The surface that the nanobody covered on its target, a bacterial toxin, ran from the N-terminal segment across the end of a helix to several strands and their adjoining loops. It offered hydrophobic side chains, exposed backbone and scattered charges.

Target sequence: MEYFDWNEIKNSKLKREREIGFEQAVEAITSDNLIKVEKNPSKKYPNQHIYIININNYCYLVPFVKDDNKVFLKTIIPSRKATKKYIKNL

Starting nanobody: EVQLVESGGGVVQPGRSLRLSCAASGFTFTLLYMHWVRQAPGKGLEWIGNILSEGLTSYNPSLKSLVTISRDDSTNTLYLQMNSLRAEDTAIYYCARGAYPLPSAVVTRSDFRSWGKGTLVTVSS

Modelled complex:
């Protein structure tokens, strides 16, 4: 039905460099750790949205595109700004 | 805790439209992934679709032309608009709070974290 997809080379790079991959992002997206979804403000990407997720008390931005029932995750970006905004006691 | 209450069910003639509501309470910011699911008499649970935010919906392909899911964040209410209702649409309709992935349109109750009590829709002449 609805499913997540991503570039596997990108996923391997994220895991190697940041120890966080798209599998962990999907766990957060489908749980109480999904904080918000925003439309990308860039006019270059009119169909791109951003998940804001909490992993271990830190916020990440996960840009995605959606086509019918497919959600394609682009990358995972740590965000100090979102962490300050959404995570208390930091 | 999250509470989900469906309403708007009842007896309706074939070919008519009906809008179901799901009132959500408990935690507004965690209601991002919401689903509609139905169970026809003697059948398993059938996934209808979900909504993440306005404009981000996914549907069971067999129902896509007949239903529209929407939400009103100001009232914490989800809606299921059903058009051109048929006798086979007779079912108990549930709203449910998010689980993913959903590999098929046939689901179980453990696929979702929270469920409403359901509202009965009977399509009959």
């Amino acid at each position: 039905m609805e499913y997540f997809d991503w570039n596997e080379i990108k996923n391997s790079k994220l895991k190697r460099e940041r120890e966080i991959g798209f599998e962990q992002a999907v766990e957060a997206i489908t749980s109480d750790n999904l904080i918000k979804v925003e439309k990308n403000p860039s006019k270059k990407y009119p169909n791109q949205h951003i998940y804001i997720i909490n992993i271990n008390n830190y916020c990440y931005l996960v840009p995605f595109v959606k086509d019918d029932n497919k959600v394609f995750l682009k990358t995972i970006i740590p965000s100090r700004k979102a962490t300050k905004k959404y995570i208390k006691n930091l | 805790e999250v509470q989900l209450v469906e309403s708007g069910g009842g007896v309706v003639q074939p070919g008519r439209s009906l809008r179901l509501s799901c009132a959500a309470s408990g935690f507004t910011f965690t209601l991002l992934y919401m689903h509609w699911v139905r169970q026809a008499p003697g059948k398993g649970l059938e996934w209808i679709g979900n909504i993440l935010s306005e404009g981000l919906t996914s549907y069971n392909p067999s129902l896509k032309s007949l239903v529209t899911i929407s939400r009103d964040d100001s009232t914490n209410t989800l809606y299921l608009q059903m058009n051109s209702l048929r006798a086979e649409d007779t079912a108990i309709y549930y709203c449910a709070r998010g689980a993913y992935p959903l590999p098929s349109a046939v689901v179980t109750r453990s696929d979702f974290r929270s469920w409403g009590k359901g509202t009965l829709v009977t399509v009959s002449s």

All structures and outcomes here were computed, with a prediction rather than an experiment deciding each comparison. Each mutant was compared with its parent, the best design up to that point. Numbering is sequential along each chain, not by an antibody scheme, and residues belong to the nanobody unless marked as the target's.

## Mutant 1: Y33I and L52V

Y33I in CDR1 and L52V in CDR2 left predicted affinity about the same, and the parent was kept. Y33 had hydrogen-bonded to target Y51, and L52 had rested against target V37 and Y51. The smaller replacements hardly reached the target, but Y100 took over the bond to target Y51, perhaps compensating.

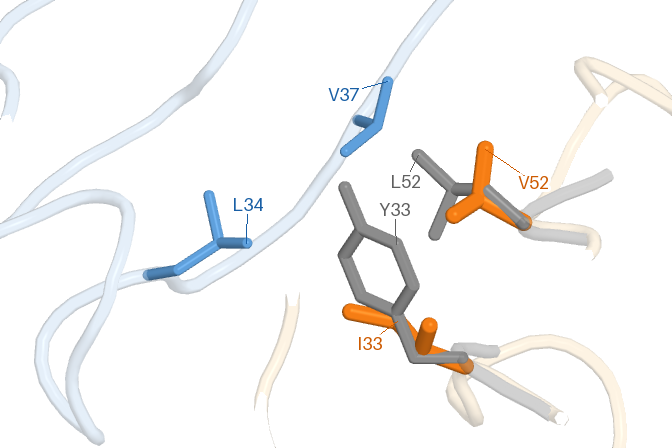
Y33I and L52V near target L34 and V37, with old side chains gray, new ones orange and target residues blue. The close-ups each come from a single predicted structure, whose polar contacts are dashed; only those that persist from model to model count as bonds in the text.

## Mutant 2: Y33F and Y59N

Predicted affinity decreased sharply with Y33F and the CDR2 edit Y59N. Phenylalanine lacked the hydroxyl for bonding to target Y51, whereas Y59 had used its backbone to bond to target N69. The mutant could not be placed reliably, leaving the cause uncertain.

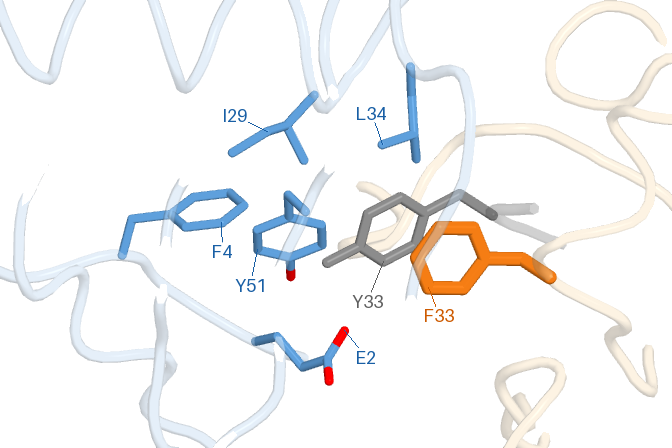
Y33F beside target I29, L34 and Y51.

## Mutant 3: L52E and R113Y

L52E, paired with R113Y in CDR3, greatly decreased predicted affinity. No dependable complex emerged. A charge against target V37 and Y51 may have been costly, as may losing the arginine that bonded to the backbone of target T30.

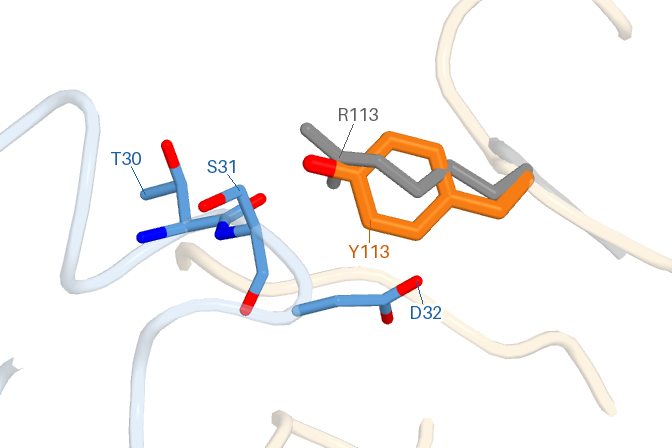
R113Y overlaid on the parent's pose near target T30, S31 and D32.

## Mutant 4: L31N and L102M

L31N in CDR1 and L102M in CDR3 increased predicted affinity, and this mutant became the parent. L31 had made no lasting contact, but N31 lay against target I35 and K36 and hydrogen-bonded to the backbone of that isoleucine. Residue 102 still only grazed target M1 and E2. An amide meeting exposed strand backbone was a plausible source of the gain, although neither edit was tested alone.

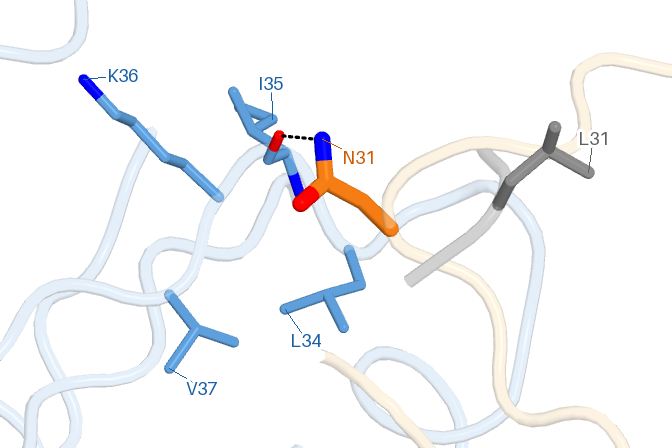
L31N beside target I35 and K36.

## Mutant 5: N50L and P101Y

A large decrease in predicted affinity followed N50L in CDR2 and P101Y in CDR3. Leucine could not reproduce the hydrogen bond from N50 to target E2, and tyrosine may have crowded target F4, where proline had fitted. Without a trustworthy structure, both remained inferences.

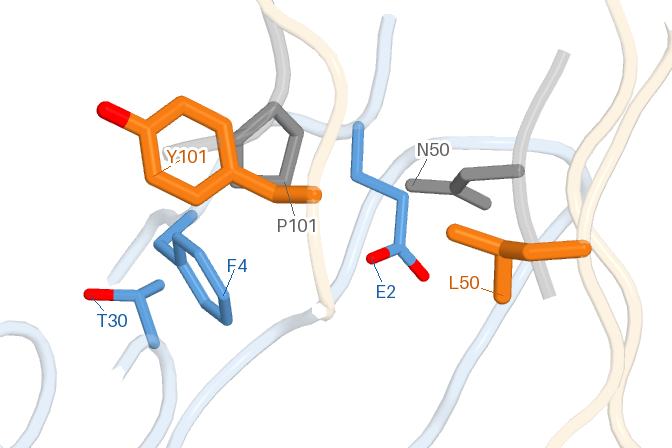
N50L and P101Y near target E2, F4 and T30.

## Mutant 6: A99S and P103A

The CDR3 edits A99S and P103A made little difference to predicted affinity and were not retained. Residue 99 bonded to target T30 through its backbone, which serine supplied equally well. Residue 103 still just brushed target M1.

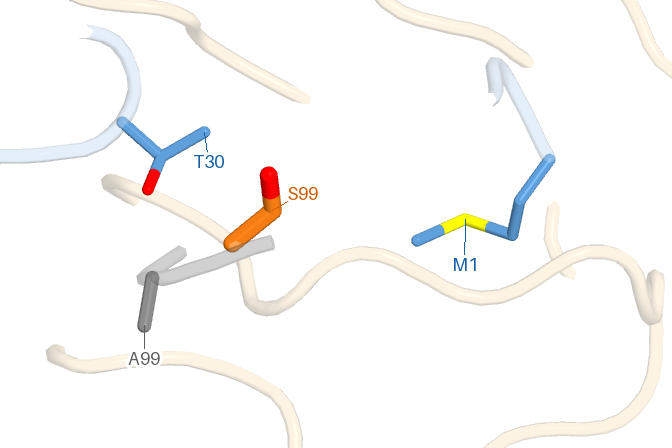
A99S near target M1 and T30.

## Mutant 7: Y33D and N50S

With Y33D and N50S, predicted affinity decreased steeply. Y33 had lain against target E2 and F4 and bonded to target Y51, while N50 had bonded to target E2. Aspartate may have repelled that glutamate and serine fallen short of it, but the modelled complex was too uncertain to tell.

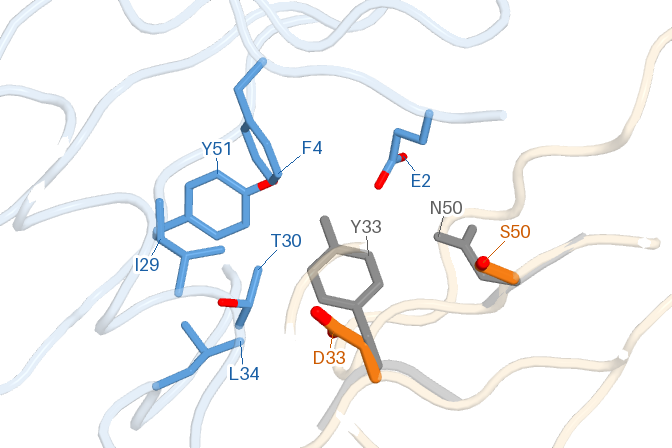
Y33D and N50S overlaid on the parent's pose near target E2, F4 and Y51.

## Mutant 8: E54P and M102R

Predicted affinity increased with E54P in CDR2 and M102R, and both were carried forward. Neither position engaged the target firmly before or after. Elsewhere, N50 lost its bond to target E2, but P103 settled against target Y3, F112 met target M1, and S104 formed a backbone-to-backbone hydrogen bond with that methionine. The benefit was probably indirect, through a better fit of CDR3 to the target's N-terminus.

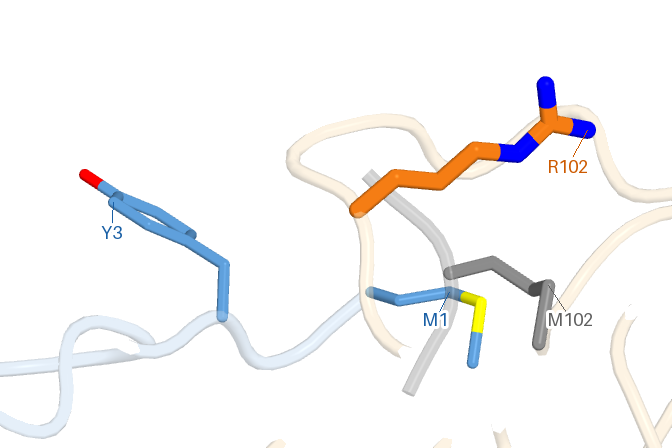
M102R near target M1 and Y3.

## Mutant 9: G55E and T57I

The CDR2 edits G55E and T57I increased predicted affinity, giving a new parent. Where glycine had made no stable contact, E55 formed a salt bridge with target K39 and a hydrogen bond to target H49. I57 preserved the backbone bond to target K66. Charge pairing seemed the likelier contributor, though isoleucine's preference for strands may also have helped.

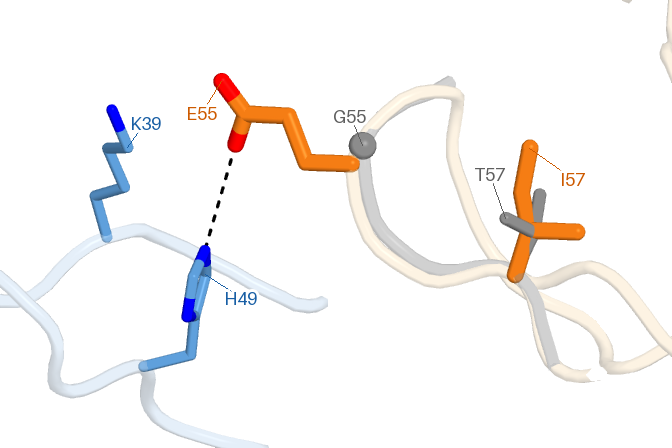
G55E and T57I with target K39 and H49.

## Mutant 10: Y100W and P101T

Y100W and P101T in CDR3 decreased predicted affinity. Y100 had only skimmed target E27, and W100 reached target F4, but threonine gave up proline's packing against target F4 and T30. The bond from S104 to target M1 also disappeared, possibly because the loop had lost proline's rigidity.

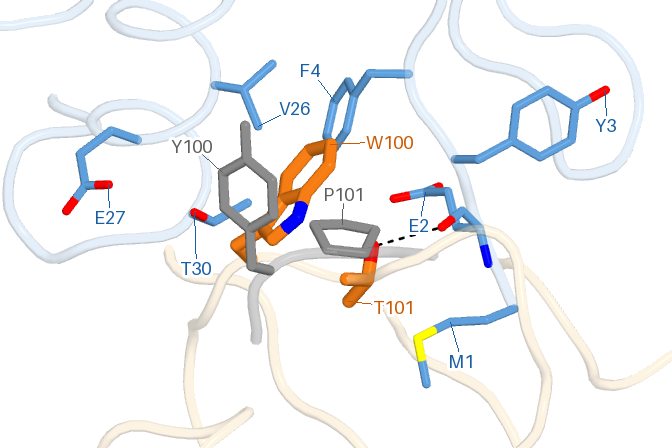
Y100W and P101T near target F4, E27 and T30.

## Mutant 11: T30S and A105G

Predicted affinity decreased with T30S in CDR1 and A105G in CDR3. Nanobody residue 30 had no persistent contact in either form, and A105 had merely grazed target M1. Yet Y33 lost a bond to target E2, and S104 its bond to target M1, suggesting that glycine loosened CDR3.

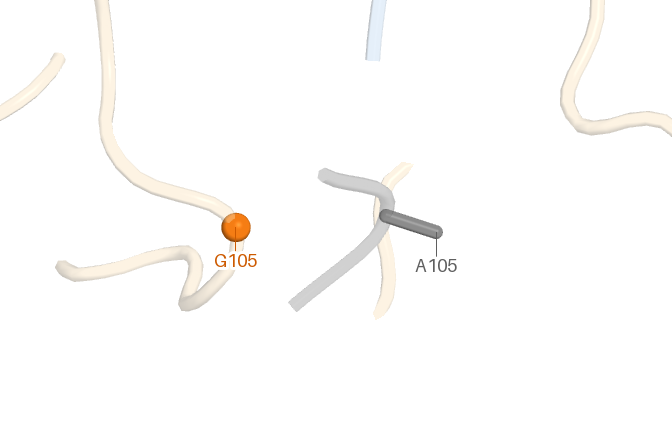
A105G, with the parent overlaid and no target residue close enough to draw.

## Mutant 12: T30S and Y100W

Combining T30S with Y100W left predicted affinity essentially unchanged, and the parent stayed. S30 remained out of contact and W100 was as peripheral as the tyrosine, although E55 lost its bond to target H49. This tolerance pointed toward P101T and A105G as the likelier liabilities in the preceding mutants.

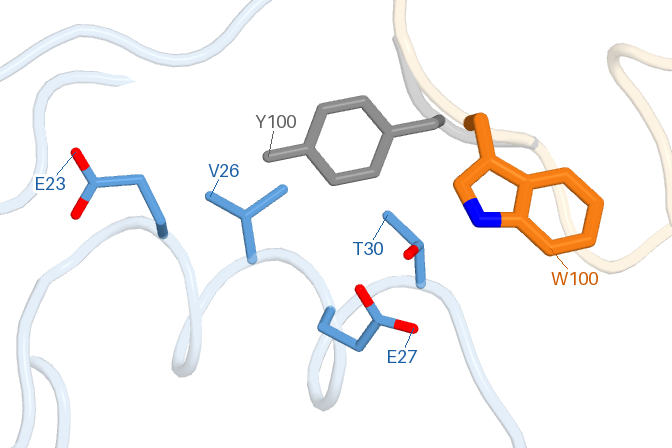
Y100W near target V26, E27 and T30.

## Mutant 13: A99V and P103L

A99V and P103L brought a large decrease in predicted affinity. Valine engaged target T30 more closely than alanine had, but leucine abandoned proline's contact with target Y3. P101 also left target F4, and S104 lost its bond to target M1, consistent with a displaced loop.

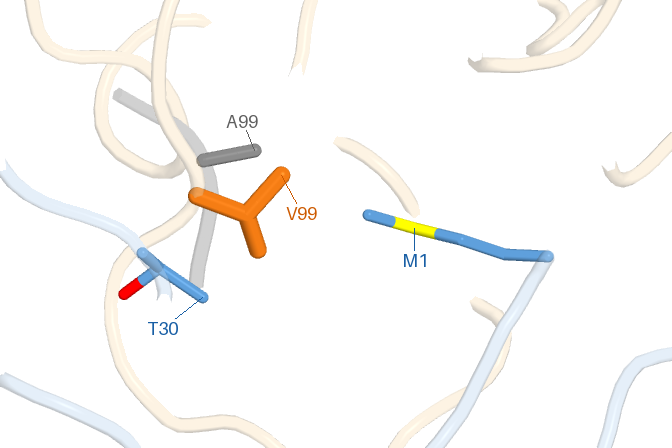
A99V near target M1 and T30.

## Mutant 14: Y100F and A105G

Y100F with A105G decreased predicted affinity. Residue 100 stayed marginal, now brushing target T30 instead of target E27, and glycine lost alanine's light touch on target M1. As in mutant 11, the bonds from Y33 to target E2 and from S104 to target M1 vanished, casting suspicion on the shared glycine.

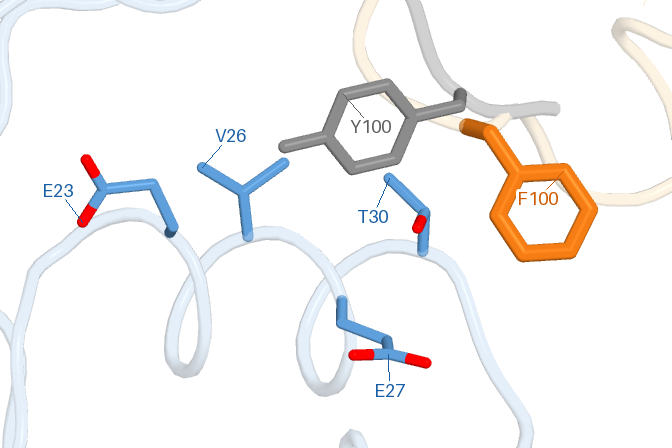
Y100F near target E27 and T30.

## Mutant 15: S58N and R97Y

Predicted affinity decreased greatly with S58N in CDR2 and R97Y in CDR3. S58 had hydrogen-bonded to target E2 and K66, whereas asparagine only leaned on target Y3. Tyrosine could not replace the salt bridge from R97 to target D32, and E55 and L56 lost contacts with target H49. Either edit could have been responsible.

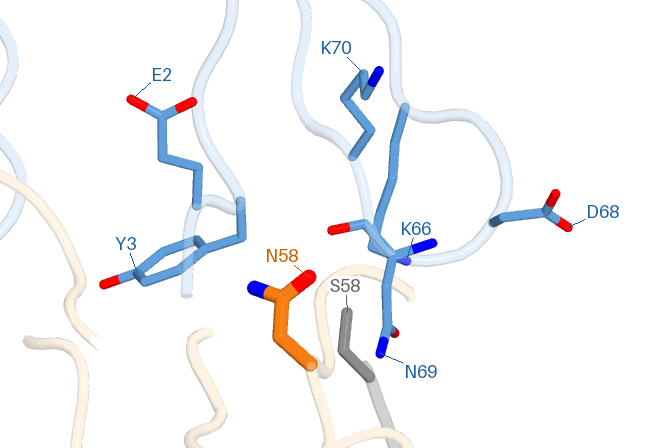
S58N near target E2, Y3 and K66.

## Mutant 16: N50K and E55S

N50K and E55S sharply decreased predicted affinity, and no reliable arrangement was found. Serine removed the charge that had paired with target K39. Lysine, though complementary to target E2, may have been too long for the space N50 occupied beside it.

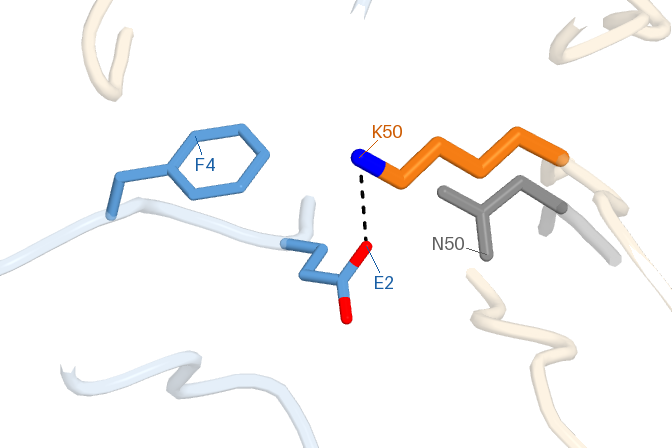
N50K near target E2 and F4.

## Mutant 17: Y33F and E55M

Y33F together with E55M produced a steep decrease in predicted affinity. The edits removed groups that had bonded to target E2 and Y51 and to target K39 and H49, respectively. Similar bulk apparently could not replace polarity, though no credible structure was available to confirm this.

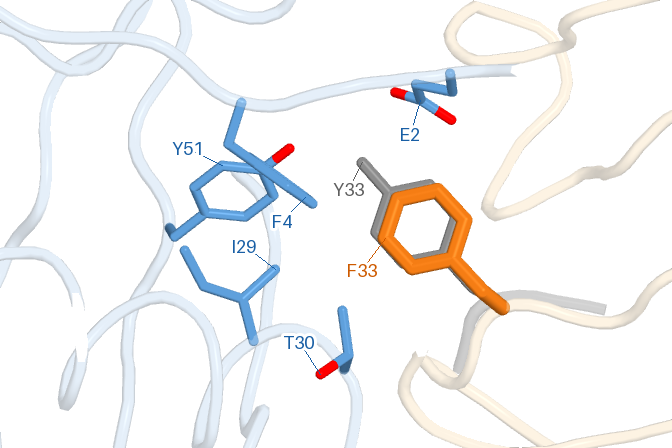
Y33F near target E2, I29 and Y51.

## Mutant 18: P103G and A105G

With P103G and A105G, predicted affinity decreased. Residue 105 still grazed target M1, but G103 lost proline's packing against target Y3, and the bond from S104 to target M1 broke. The glycines probably made the loop too flexible.

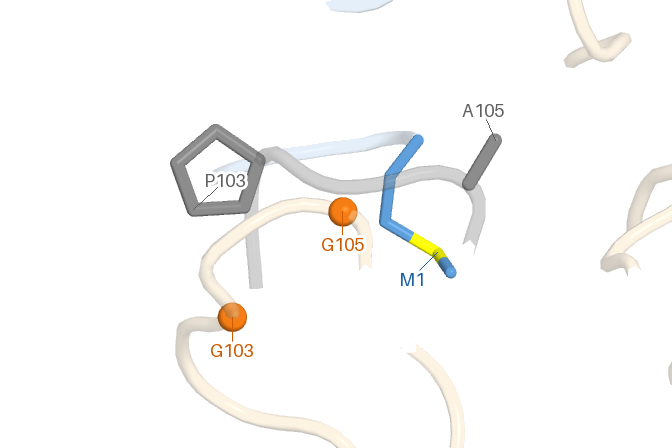
P103G and A105G near target M1, with the parent overlaid.

## What the predictions favored

Mutant 9 was the best design overall, with a large increase in predicted affinity over the start. It carried L31N, E54P, G55E, T57I and, by way of methionine, L102R.

Final nanobody: EVQLVESGGGVVQPGRSLRLSCAASGFTFTNLYMHWVRQAPGKGLEWIGNILSPELISYNPSLKSLVTISRDDSTNTLYLQMNSLRAEDTAIYYCARGAYPRPSAVVTRSDFRSWGKGTLVTVSS

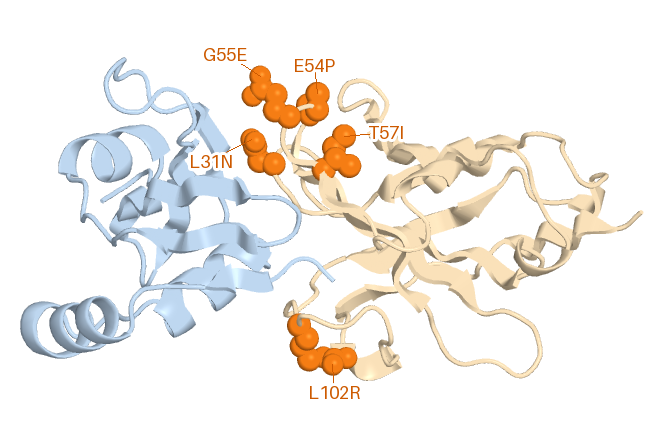
The final complex, with the target pale blue, the nanobody pale orange and side chains changed from the start as orange spheres.

Along the target's strands, the predictions favored hydrophobic packing bordered by polar partners. L52 and L56 covered target V37 and its neighbors, an amide at 31 met the backbone of target I35, and an acid at 55 paired with target K39. The hydroxyls of Y33 and S58 bonded to target E2, while R97 and R113 matched target D32 and E27.

At the target's N-terminus, the predictions favored a CDR3 that held its shape, with prolines at 101 and 103, alanine at 105 and the backbone of S104 bonded to target M1. Hydrophobic W47, V107 and F112 surrounded that methionine. Positions 30 and 100 tolerated conservative change.

Because edits came in pairs, individual liabilities remained inferences. The predictions disfavored glycine in the CDR3 tip, acids at 33 or 52, replacement of N50, and loss of the charges at 55, 97 or 113. Removing the Y33 hydroxyl was tolerated only in the mutant where another residue took over its bond to target Y51.